Varying a minibinder against a Knr4/Smi1-like protein

The target is a Knr4/Smi1-like domain-containing protein from Chitinophaga, possibly just one domain of it.

Target sequence: MNTIQELVKHLEGKGCELFPCSKVDIIEAEKYFNIELPLIYKEFLLVMGNGAGAFMRGSSVFLNELYDLKDGAIEIMHDNNLGLLPDNAFVFWLHQGYQMAYFLIDGPSSLPVYYFGEGAGINEVKLIFERFIDFLDAQLRMSGLSVKPSRSK

Starting binder, 66 residues: VKFKIKYYNPKRDLVVVELEDGTPIAFKYNDDGIRPSPYIDIDYDEDIDLDDIADELLEELERRRR

The predicted pose of the binder on its target:
């Protein structure tokens, strides 16, 4: 999986209904956060930023939820003695209050994803995906919407 | 499947078990019951019945309440 468009075709083939954000909604979010959002992340919002059916169900990842995610991530960081989020961190995903992910504003255009999950046996924030699209691909597995079942041997 | 409780944080309704091979499985546990809540970075074996583990875990947690 290399593009948002490939992801969209896959999700539609699985029967997911996708609810896009408008460009106005994205501009308002950028004003609120006083940032410029990365291009690939805006592409994600433009195709499914208001919902995606079963895809990422149970996570806070859609536009109307973004305004509270940083506080949730700060609480996780504090309670797990992880220090502070980077000043340029943009928290875009919170799962059930104990898993969180962010990327860096003005970072690499590939948009690497940083992560912490409480209780998993890790004690520091990790870079777990080199590209934002890799995070979305992993979400297919977590959502039960993978390309195909694993076949070993 | 054999497991042991590795981590419990009631503030987040979070219980984590560890399988014999060291694999962690997270569950949400509160007054509404218990359900699996897997980690994004773990590819769980299809042969593992998460709902069956959830049922066994619920019985153990309810037994430990006071």
């Amino acid at each position: 999986m290399n593009t948002i468009q490939e992801l969209v075709k896959h999700l539609e083939g699985k029967g997911c209904e996708l609810f896009p954000c408008s460009k106005v909604d994205i501009i308002e979010a950028e004003k609120y956060f006083n940032i410029e959002l990365p291009l690939i992340y805006k592409e994600f919002l433009l195709v499914m930023g208001n919902g995606a059916g079963a895809f990422m169900r149970g996570s806070s990842v859609f536009l109307n939820e973004l305004y509270d995610l940083k506080d949730g991530a700060i609480e996780i960081m504090h309670d797990n003695n992880l220090g502070l989020l980077p000043d340029n961190a943009f928290v875009f995903w919170l799962h059930q209050g104990y898993q969180m992910a962010y990327f860096l504003i003005d970072g690499p255009s590939s948009l690497p994803v940083y992560y912490f999950g409480e209780g998993a046996g890790i004690n520091e924030v990790k870079l777990i995906f080199e590209r934002f699209i890799d995070f979305l691909d992993a979400q297919l597995r977590m959502s039960g919407l993978s390309v195909k079942p694993s076949r070993s041997k | 499947v054999k497991f042991k409780i590795k981590y419990y944080n009631p503030k987040r309704d979070l219980v984590v078990v560890e399988l014999e091979d060291g694999t962690p499985i997270a569950f949400k546990y509160n007054d509404d019951g218990i359900r699996p809540s897997p980690y994004i970075d773990i590819d769980y074996d299809e042969d593992i019945d998460l709902d069956d583990i959830a049922d066994e875990l619920l019985e153990e947690l309810e037994r430990r309440r006071r």

The site on the target includes an acidic helix (Glu75, Asp79), a stretch from His95 to Gln99, a loop from Glu118 to Ala120, and a hydrophobic patch (Trp93, Tyr115, Ile128, Phe129, Phe135, Met142). All structures and shifts in binding described here are computed, not measured.

Each variant is made from the incumbent, the best design so far, and its changes carry forward only if it does better. Changed residues are always the binder's, and the partners they contact are the target's.

1. Arg12 goes to Gly, Tyr39 to Leu and Asp41 to Met, all in loops. Arg12 forms salt bridges with Asp79 and Glu118, Tyr39 hydrogen-bonds to the backbone of the target's Glu118 loop, and Asp41 rests on Tyr115. This variant is predicted to engage the target less strongly than the incumbent does. Met41 adds contact with Ile122, but Gly12 holds nothing and Leu39 makes no hydrogen bonds. The lost polar contacts probably outweigh the gain.

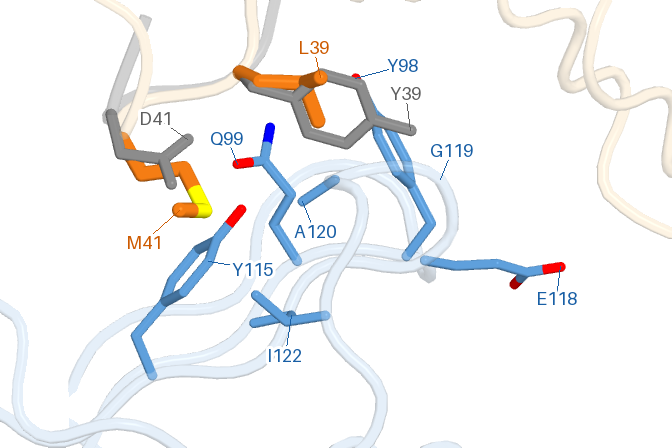
Tyr39 to Leu and Asp41 to Met near target Tyr98 and Tyr115, with old side chains gray, new ones orange and target residues blue. Only one of the repeated predictions is pictured each time, with dashes for its possible hydrogen bonds; the description keeps to bonds found in a majority of the models.

2. Arg12 goes to Lys, Ile42 to Leu and Asp43 to His. Arg12 pairs with two acids, while loop residue Ile42 has no lasting partner and Asp43 grazes Arg141. With these changes in place, predicted binding is about the same as for the incumbent, which stays. Lys12 keeps the Glu118 bridge and a bond to the Gly97 backbone, although the binder's bridges to Glu75 and Asp79 disappear. A long cation seems an adequate substitute.

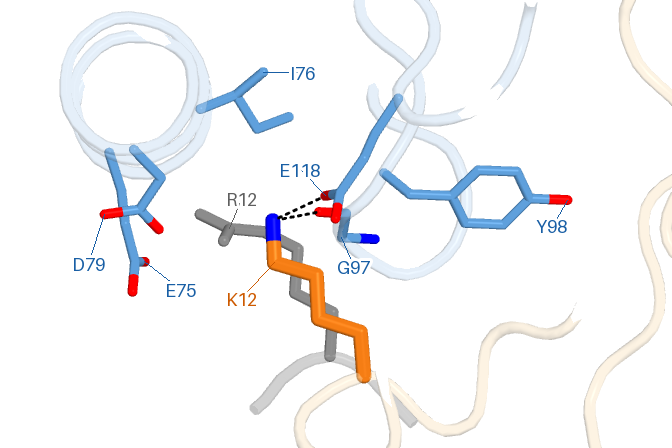
Arg12 to Lys near target Asp79, Gly97 and Glu118.

3. Tyr39 goes to Gly, Ile40 to Leu and Glu46 to Met. Tyr39 lies against Tyr98 and Gln99, Ile40 occupies the hydrophobic patch, and Glu46 skims Ser150. In the model, the changes seem to diminish affinity greatly. Leu40 still occupies the patch and Met46 is free, but Gly39 makes only faint contacts. Losing the ring and loosening the loop is the likely cost.

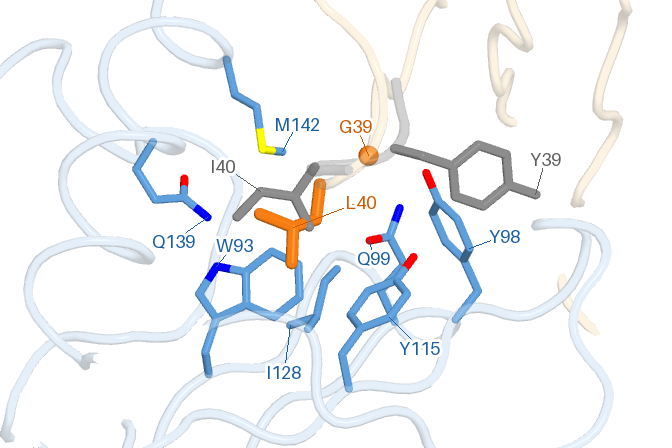
Ile40 to Leu and Tyr39 to Gly near target Trp93, Tyr98 and Tyr115.

4. Tyr7 goes to Phe, Leu14 to Val and the peripheral Glu46 to Leu. On the first two strands, Tyr7 hydrogen-bonds to Glu118 and Leu14 touches both Tyr98 and Glu118. If these changes go ahead, the incumbent is expected to be the better binder by far. Phe7 lacks the bonding hydroxyl, Val14 no longer reaches Glu118, and Leu46 meets Arg151. Poorer support around target Glu118 may be responsible.

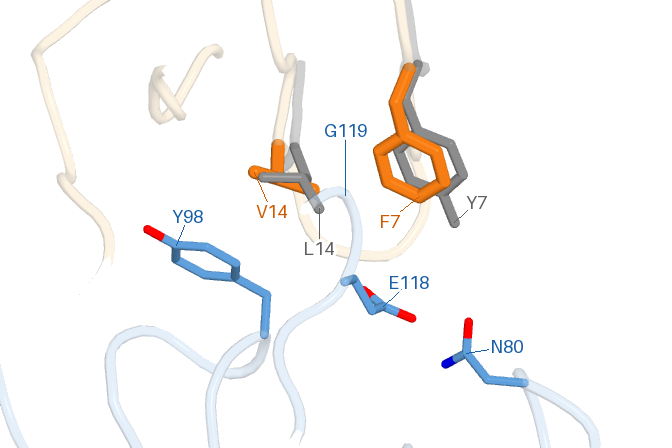
Tyr7 to Phe and Leu14 to Val near target Tyr98, Glu118 and Gly119.

5. The binder is altered by Lys11 to Met and Ile42 to Glu. Loop residue Lys11 pairs with Glu75 and Asp79, while Ile42 has no partner. The modelled grip is thereby loosened. Neither new residue holds the target. Since variant 2 loses the same bridges at no evident cost, the shift toward negative charge near an acidic site may also matter.

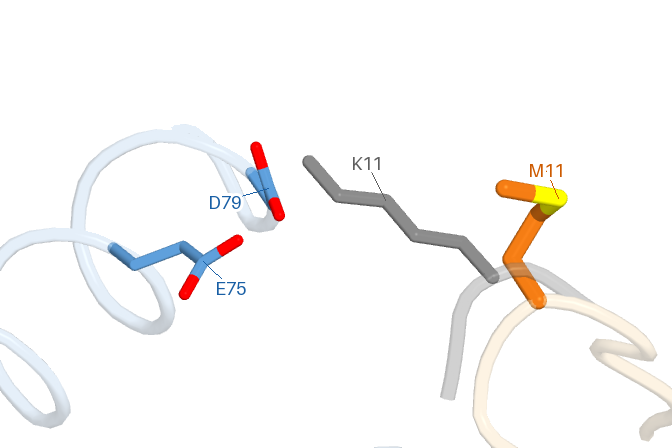
Lys11 to Met near target Glu75 and Asp79.

6. Val16 goes to Ala and Asp41 to Gly. Val16, on the second strand, touches Gly119, and Asp41 leans on Tyr115. Predicted binding under these changes is improved, and this variant becomes the incumbent. Ala16 still meets Gly119, Gly41 only brushes Phe129 and Ala138, and binder Arg12 and Tyr39 gain packing against Glu118 and Gly119, respectively. Smaller side chains may let the binder settle closer, though neither change is tested alone.

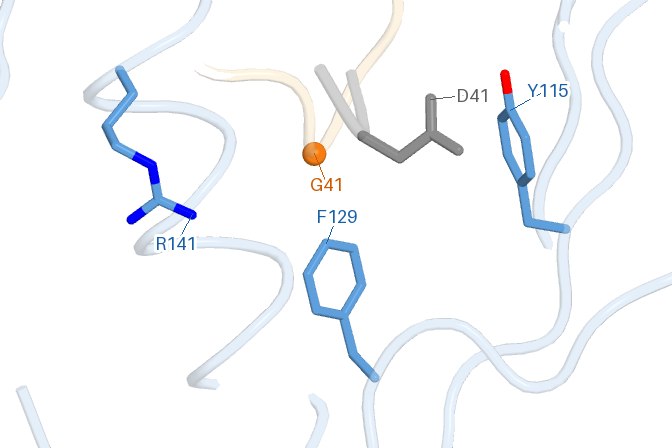
Asp41 to Gly near target Tyr115, Phe129 and Arg141.

7. Arg12 goes to Phe, Lys28 to Arg and Ile40 to Phe. Arg12 holds its two acids, third-strand Lys28 bonds to the Gln96 backbone, and Ile40 sits in the patch. This variant is predicted to engage the target far less strongly than the incumbent does. Phe40 keeps the patch contacts and Arg28 bonds to Gln96, but binder Arg35 loses its own bond there. Phe12 cannot form salt bridges, plausibly a major cost.

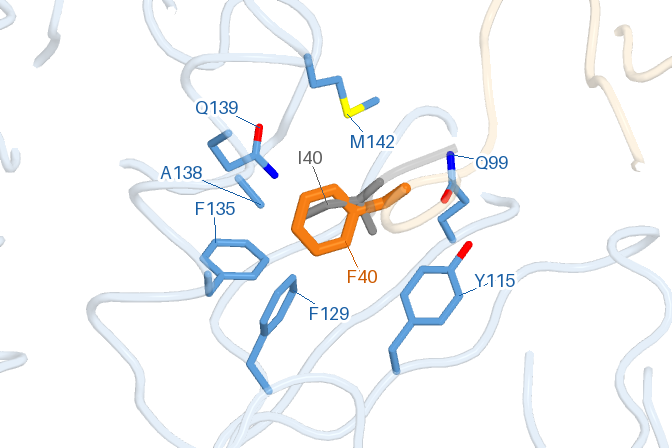
Ile40 to Phe near target Tyr115, Phe135 and Met142.

8. Asn9 goes to Tyr, Arg12 to Tyr and Ser37 to Ala. Asn9 and Arg12 both bond to Glu118, while fourth-strand Ser37 hydrogen-bonds to His95 and Tyr98. With these changes in place, computed binding is much weaker than for the incumbent. Tyr9 merely rests on Glu118, Tyr12 on Gly97, and Ala37 bonds only through its backbone. Packing apparently cannot replace this polar network.

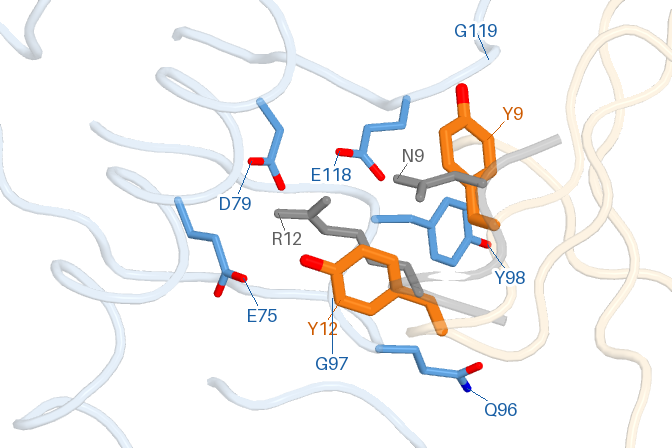
Arg12 to Tyr and Asn9 to Tyr near target Asp79, Gly97 and Glu118.

9. Tyr7 goes to His, Ser37 to Asp and Tyr39 to Leu. Both tyrosines contact Glu118 and Gly119, and Ser37 bonds to His95 and Tyr98. The changes seem to leave predicted affinity intact, and the incumbent stays. His7 hydrogen-bonds to Glu118 and Asp37 keeps the serine's partners, perhaps offsetting the reduced reach of Leu39, which touches only Gln99 and Ala120.

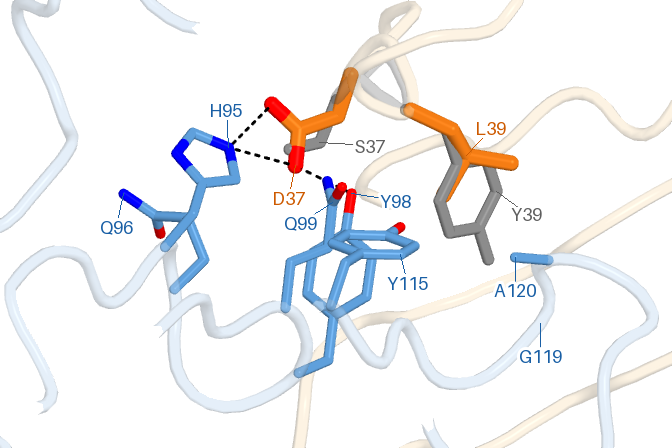
Tyr39 to Leu and Ser37 to Asp near target His95, Tyr98 and Gln99.

10. Ile40 goes to Leu and Ile48 to Val. Ile40 fills the patch, whereas loop residue Ile48 makes no lasting contact. If these changes go ahead, the incumbent is expected to be roughly matched, so they are not kept. Leu40 trades Ala138 for Ile128 and retains the backbone bond to Gln99, while Val48 stays unengaged. The patch appears to accept either aliphatic shape.

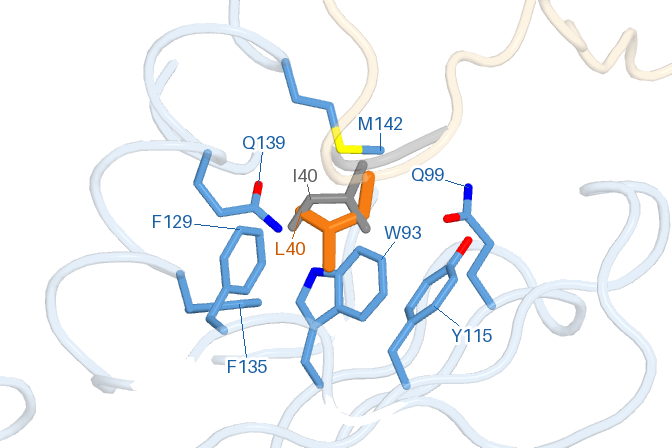
Ile40 to Leu near target Trp93, Phe129 and Phe135.

11. The binder is altered by Arg12 to Gln, Tyr39 to Val and Glu46 to Trp. Arg12 and Tyr39 both contact Tyr98 and Glu118, while Glu46 is free. The predicted grip is thereby greatly loosened. The model cannot place this binder reliably, so there are no new contacts to explain the result.

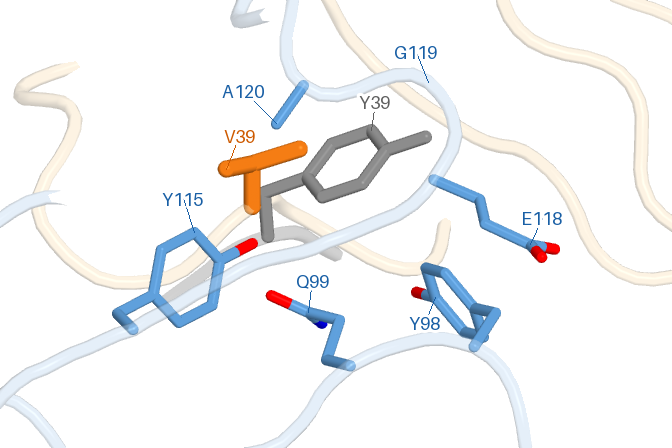
Tyr39 to Val with target Tyr98, Gln99 and Glu118.

12. Arg12 goes to Thr, Leu14 to Lys and Tyr39 to Asn. All three old residues lie against Tyr98 and Glu118. Computed binding under these changes is severely impaired. Thr12 bonds to Glu118, Lys14 keeps both neighbors, and Asn39 bonds to Tyr115 and the Glu118 backbone. These small polar groups probably cannot repay the lost salt bridges and aromatic surface.

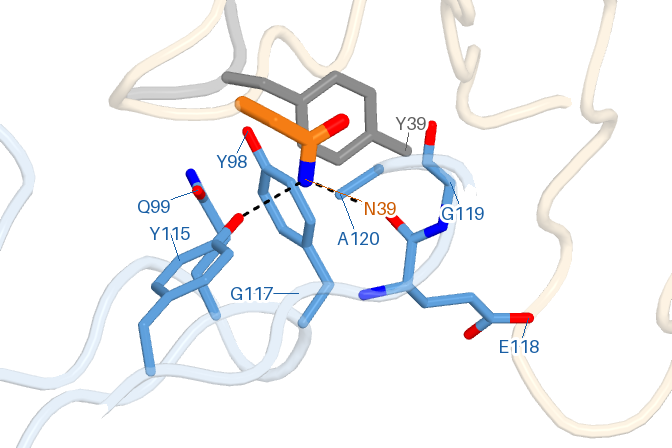
Tyr39 to Asn near target Tyr115, Glu118 and Ala120.

13. Ala16 goes to Ile, Ser37 to Val and Ile40 to Leu. Ala16 touches Gly119, Ser37 bonds to His95 and Tyr98, and Ile40 occupies the patch. This variant is predicted to engage the target far less strongly than the incumbent does. Val37 loses the hydrogen bonds, Ile16 still meets Gly119, and binder Arg12 loses its Glu118 bridge. Leu40 is tolerated in variant 10, so suspicion falls on bulk at position 16 or lost polarity at 37.

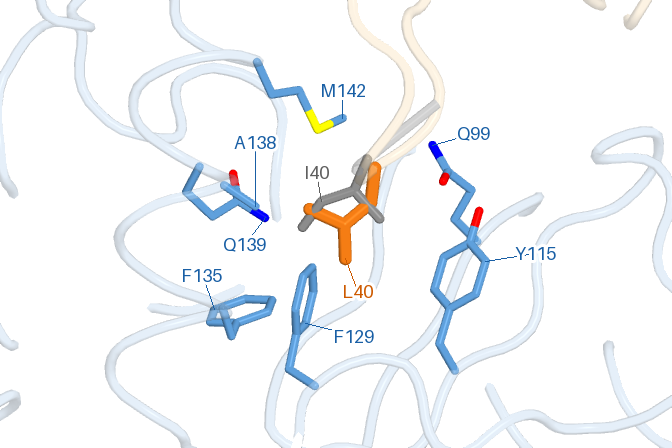
Ile40 to Leu near target Tyr115, Phe135 and Ala138.

14. Pro38 goes to Lys and Asp43 to Glu. Loop residue Pro38 touches Met142 and bonds through its backbone to Gln99, and Asp43 now pairs with Arg141. With these changes in place, modelled binding is much weaker than for the incumbent. The binder docks differently, with Lys38 just reaching target Asp68 and Glu43 grazing target Arg57. The contacts do not explain why it moves.

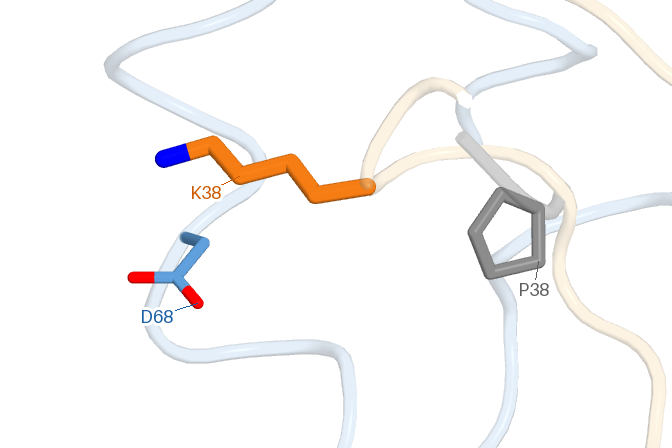
Pro38 to Lys near target Asp68, with the old binder laid onto the new pose.

15. Pro38 goes to Lys and Tyr39 to Leu. Both old residues contact Gln99, and Tyr39 also bonds to the Glu118 loop. The pair seems to leave predicted affinity intact, and the incumbent stays. Lys38 keeps the proline's contacts, Leu39 touches only Gln99 and Ala120, and binder Ser37 gains a possibly compensating bond to Gln96. Lys38 evidently need not displace the binder.

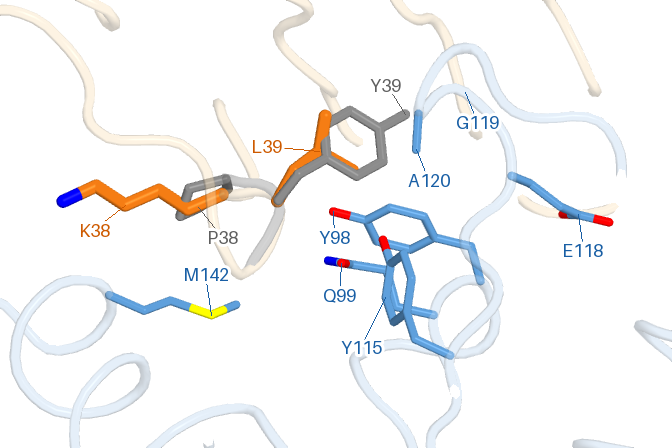
Tyr39 to Leu and Pro38 to Lys near target Gln99, Ala120 and Met142.

16. Lys28 goes to Ile and Tyr39 to Leu. Each old side chain bonds to target backbone, Lys28 at Gln96 and Tyr39 at Glu118 and Gly119. If these changes go ahead, the incumbent is expected to remain the better binder. Ile28 touches only Tyr98, and Leu39 again loses the tyrosine's bonds. As Leu39 is tolerated in variants 9 and 15, losing the Gln96 bond as well probably tips the balance.

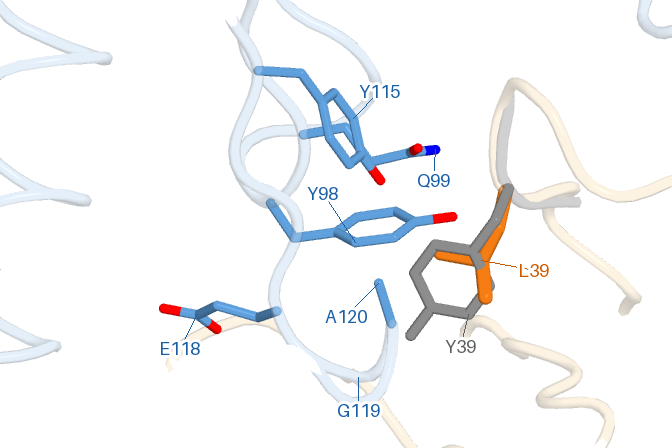
Tyr39 to Leu near target Tyr98, Gln99 and Ala120.

17. The binder is altered by Tyr7 to His, Pro38 to Lys and Ile40 to Leu. Tyr7 rests on Glu118 and Gly119, Pro38 on Met142, and Ile40 in the patch. The predicted grip is thereby tightened, making this variant the incumbent. His7 hydrogen-bonds to Glu118, Lys38 keeps the proline's contacts, Leu40 reaches Ile128, and binder Arg12 gains packing against Ile76 and Asp79. Each change appears earlier in a neutral variant, so the benefit may depend on combining them while keeping Tyr39.

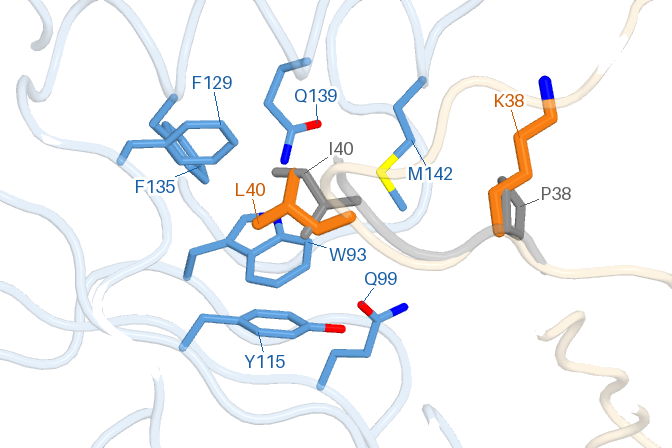
Ile40 to Leu and Pro38 to Lys near target Trp93, Gln99 and Met142.

Variant 17 is the best design overall, predicted to bind far better than the start. It carries Val16 to Ala and Asp41 to Gly from variant 6, plus Tyr7 to His, Pro38 to Lys and Ile40 to Leu.

Final sequence: VKFKIKHYNPKRDLVAVELEDGTPIAFKYNDDGIRPSKYLGIDYDEDIDLDDIADELLEELERRRR

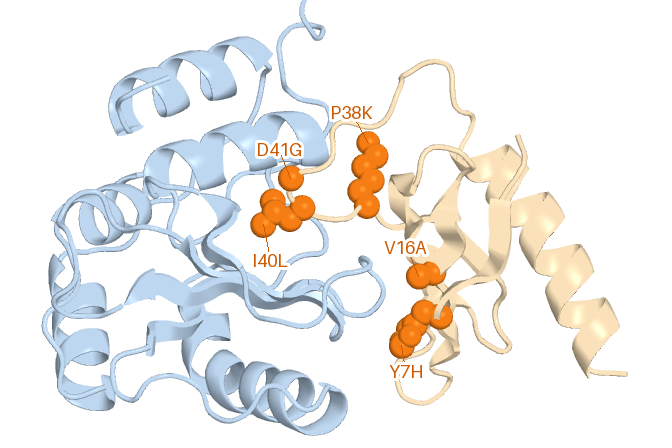
The final complex, with the target pale blue, the binder pale orange and side chains that differ from the start as orange spheres.

The predictions favor a binder that combines an aliphatic anchor with a polar network, although every variant has several changes and single-position preferences remain inferences. Leu or Ile at binder position 40 suits the hydrophobic patch. Beside it, Tyr39 spans target Tyr98 and the Glu118 loop, with Leu sometimes tolerated. The target's acids favor cations at binder positions 11 and 12, and Glu118 favors hydrogen-bond donors at 7 and 9, with Leu14 alongside. Target residues His95 to Tyr98 favor Lys at 28 and a small hydrogen-bonding residue, Ser or Asp, at 37. Small residues at 16 and 41 do well together.

The predictions argue against removing the charge at binder positions 11 or 12, making 28 or 37 nonpolar, or shrinking 39 to Gly, Val or Asn. Every variant containing such a change is predicted to bind more weakly.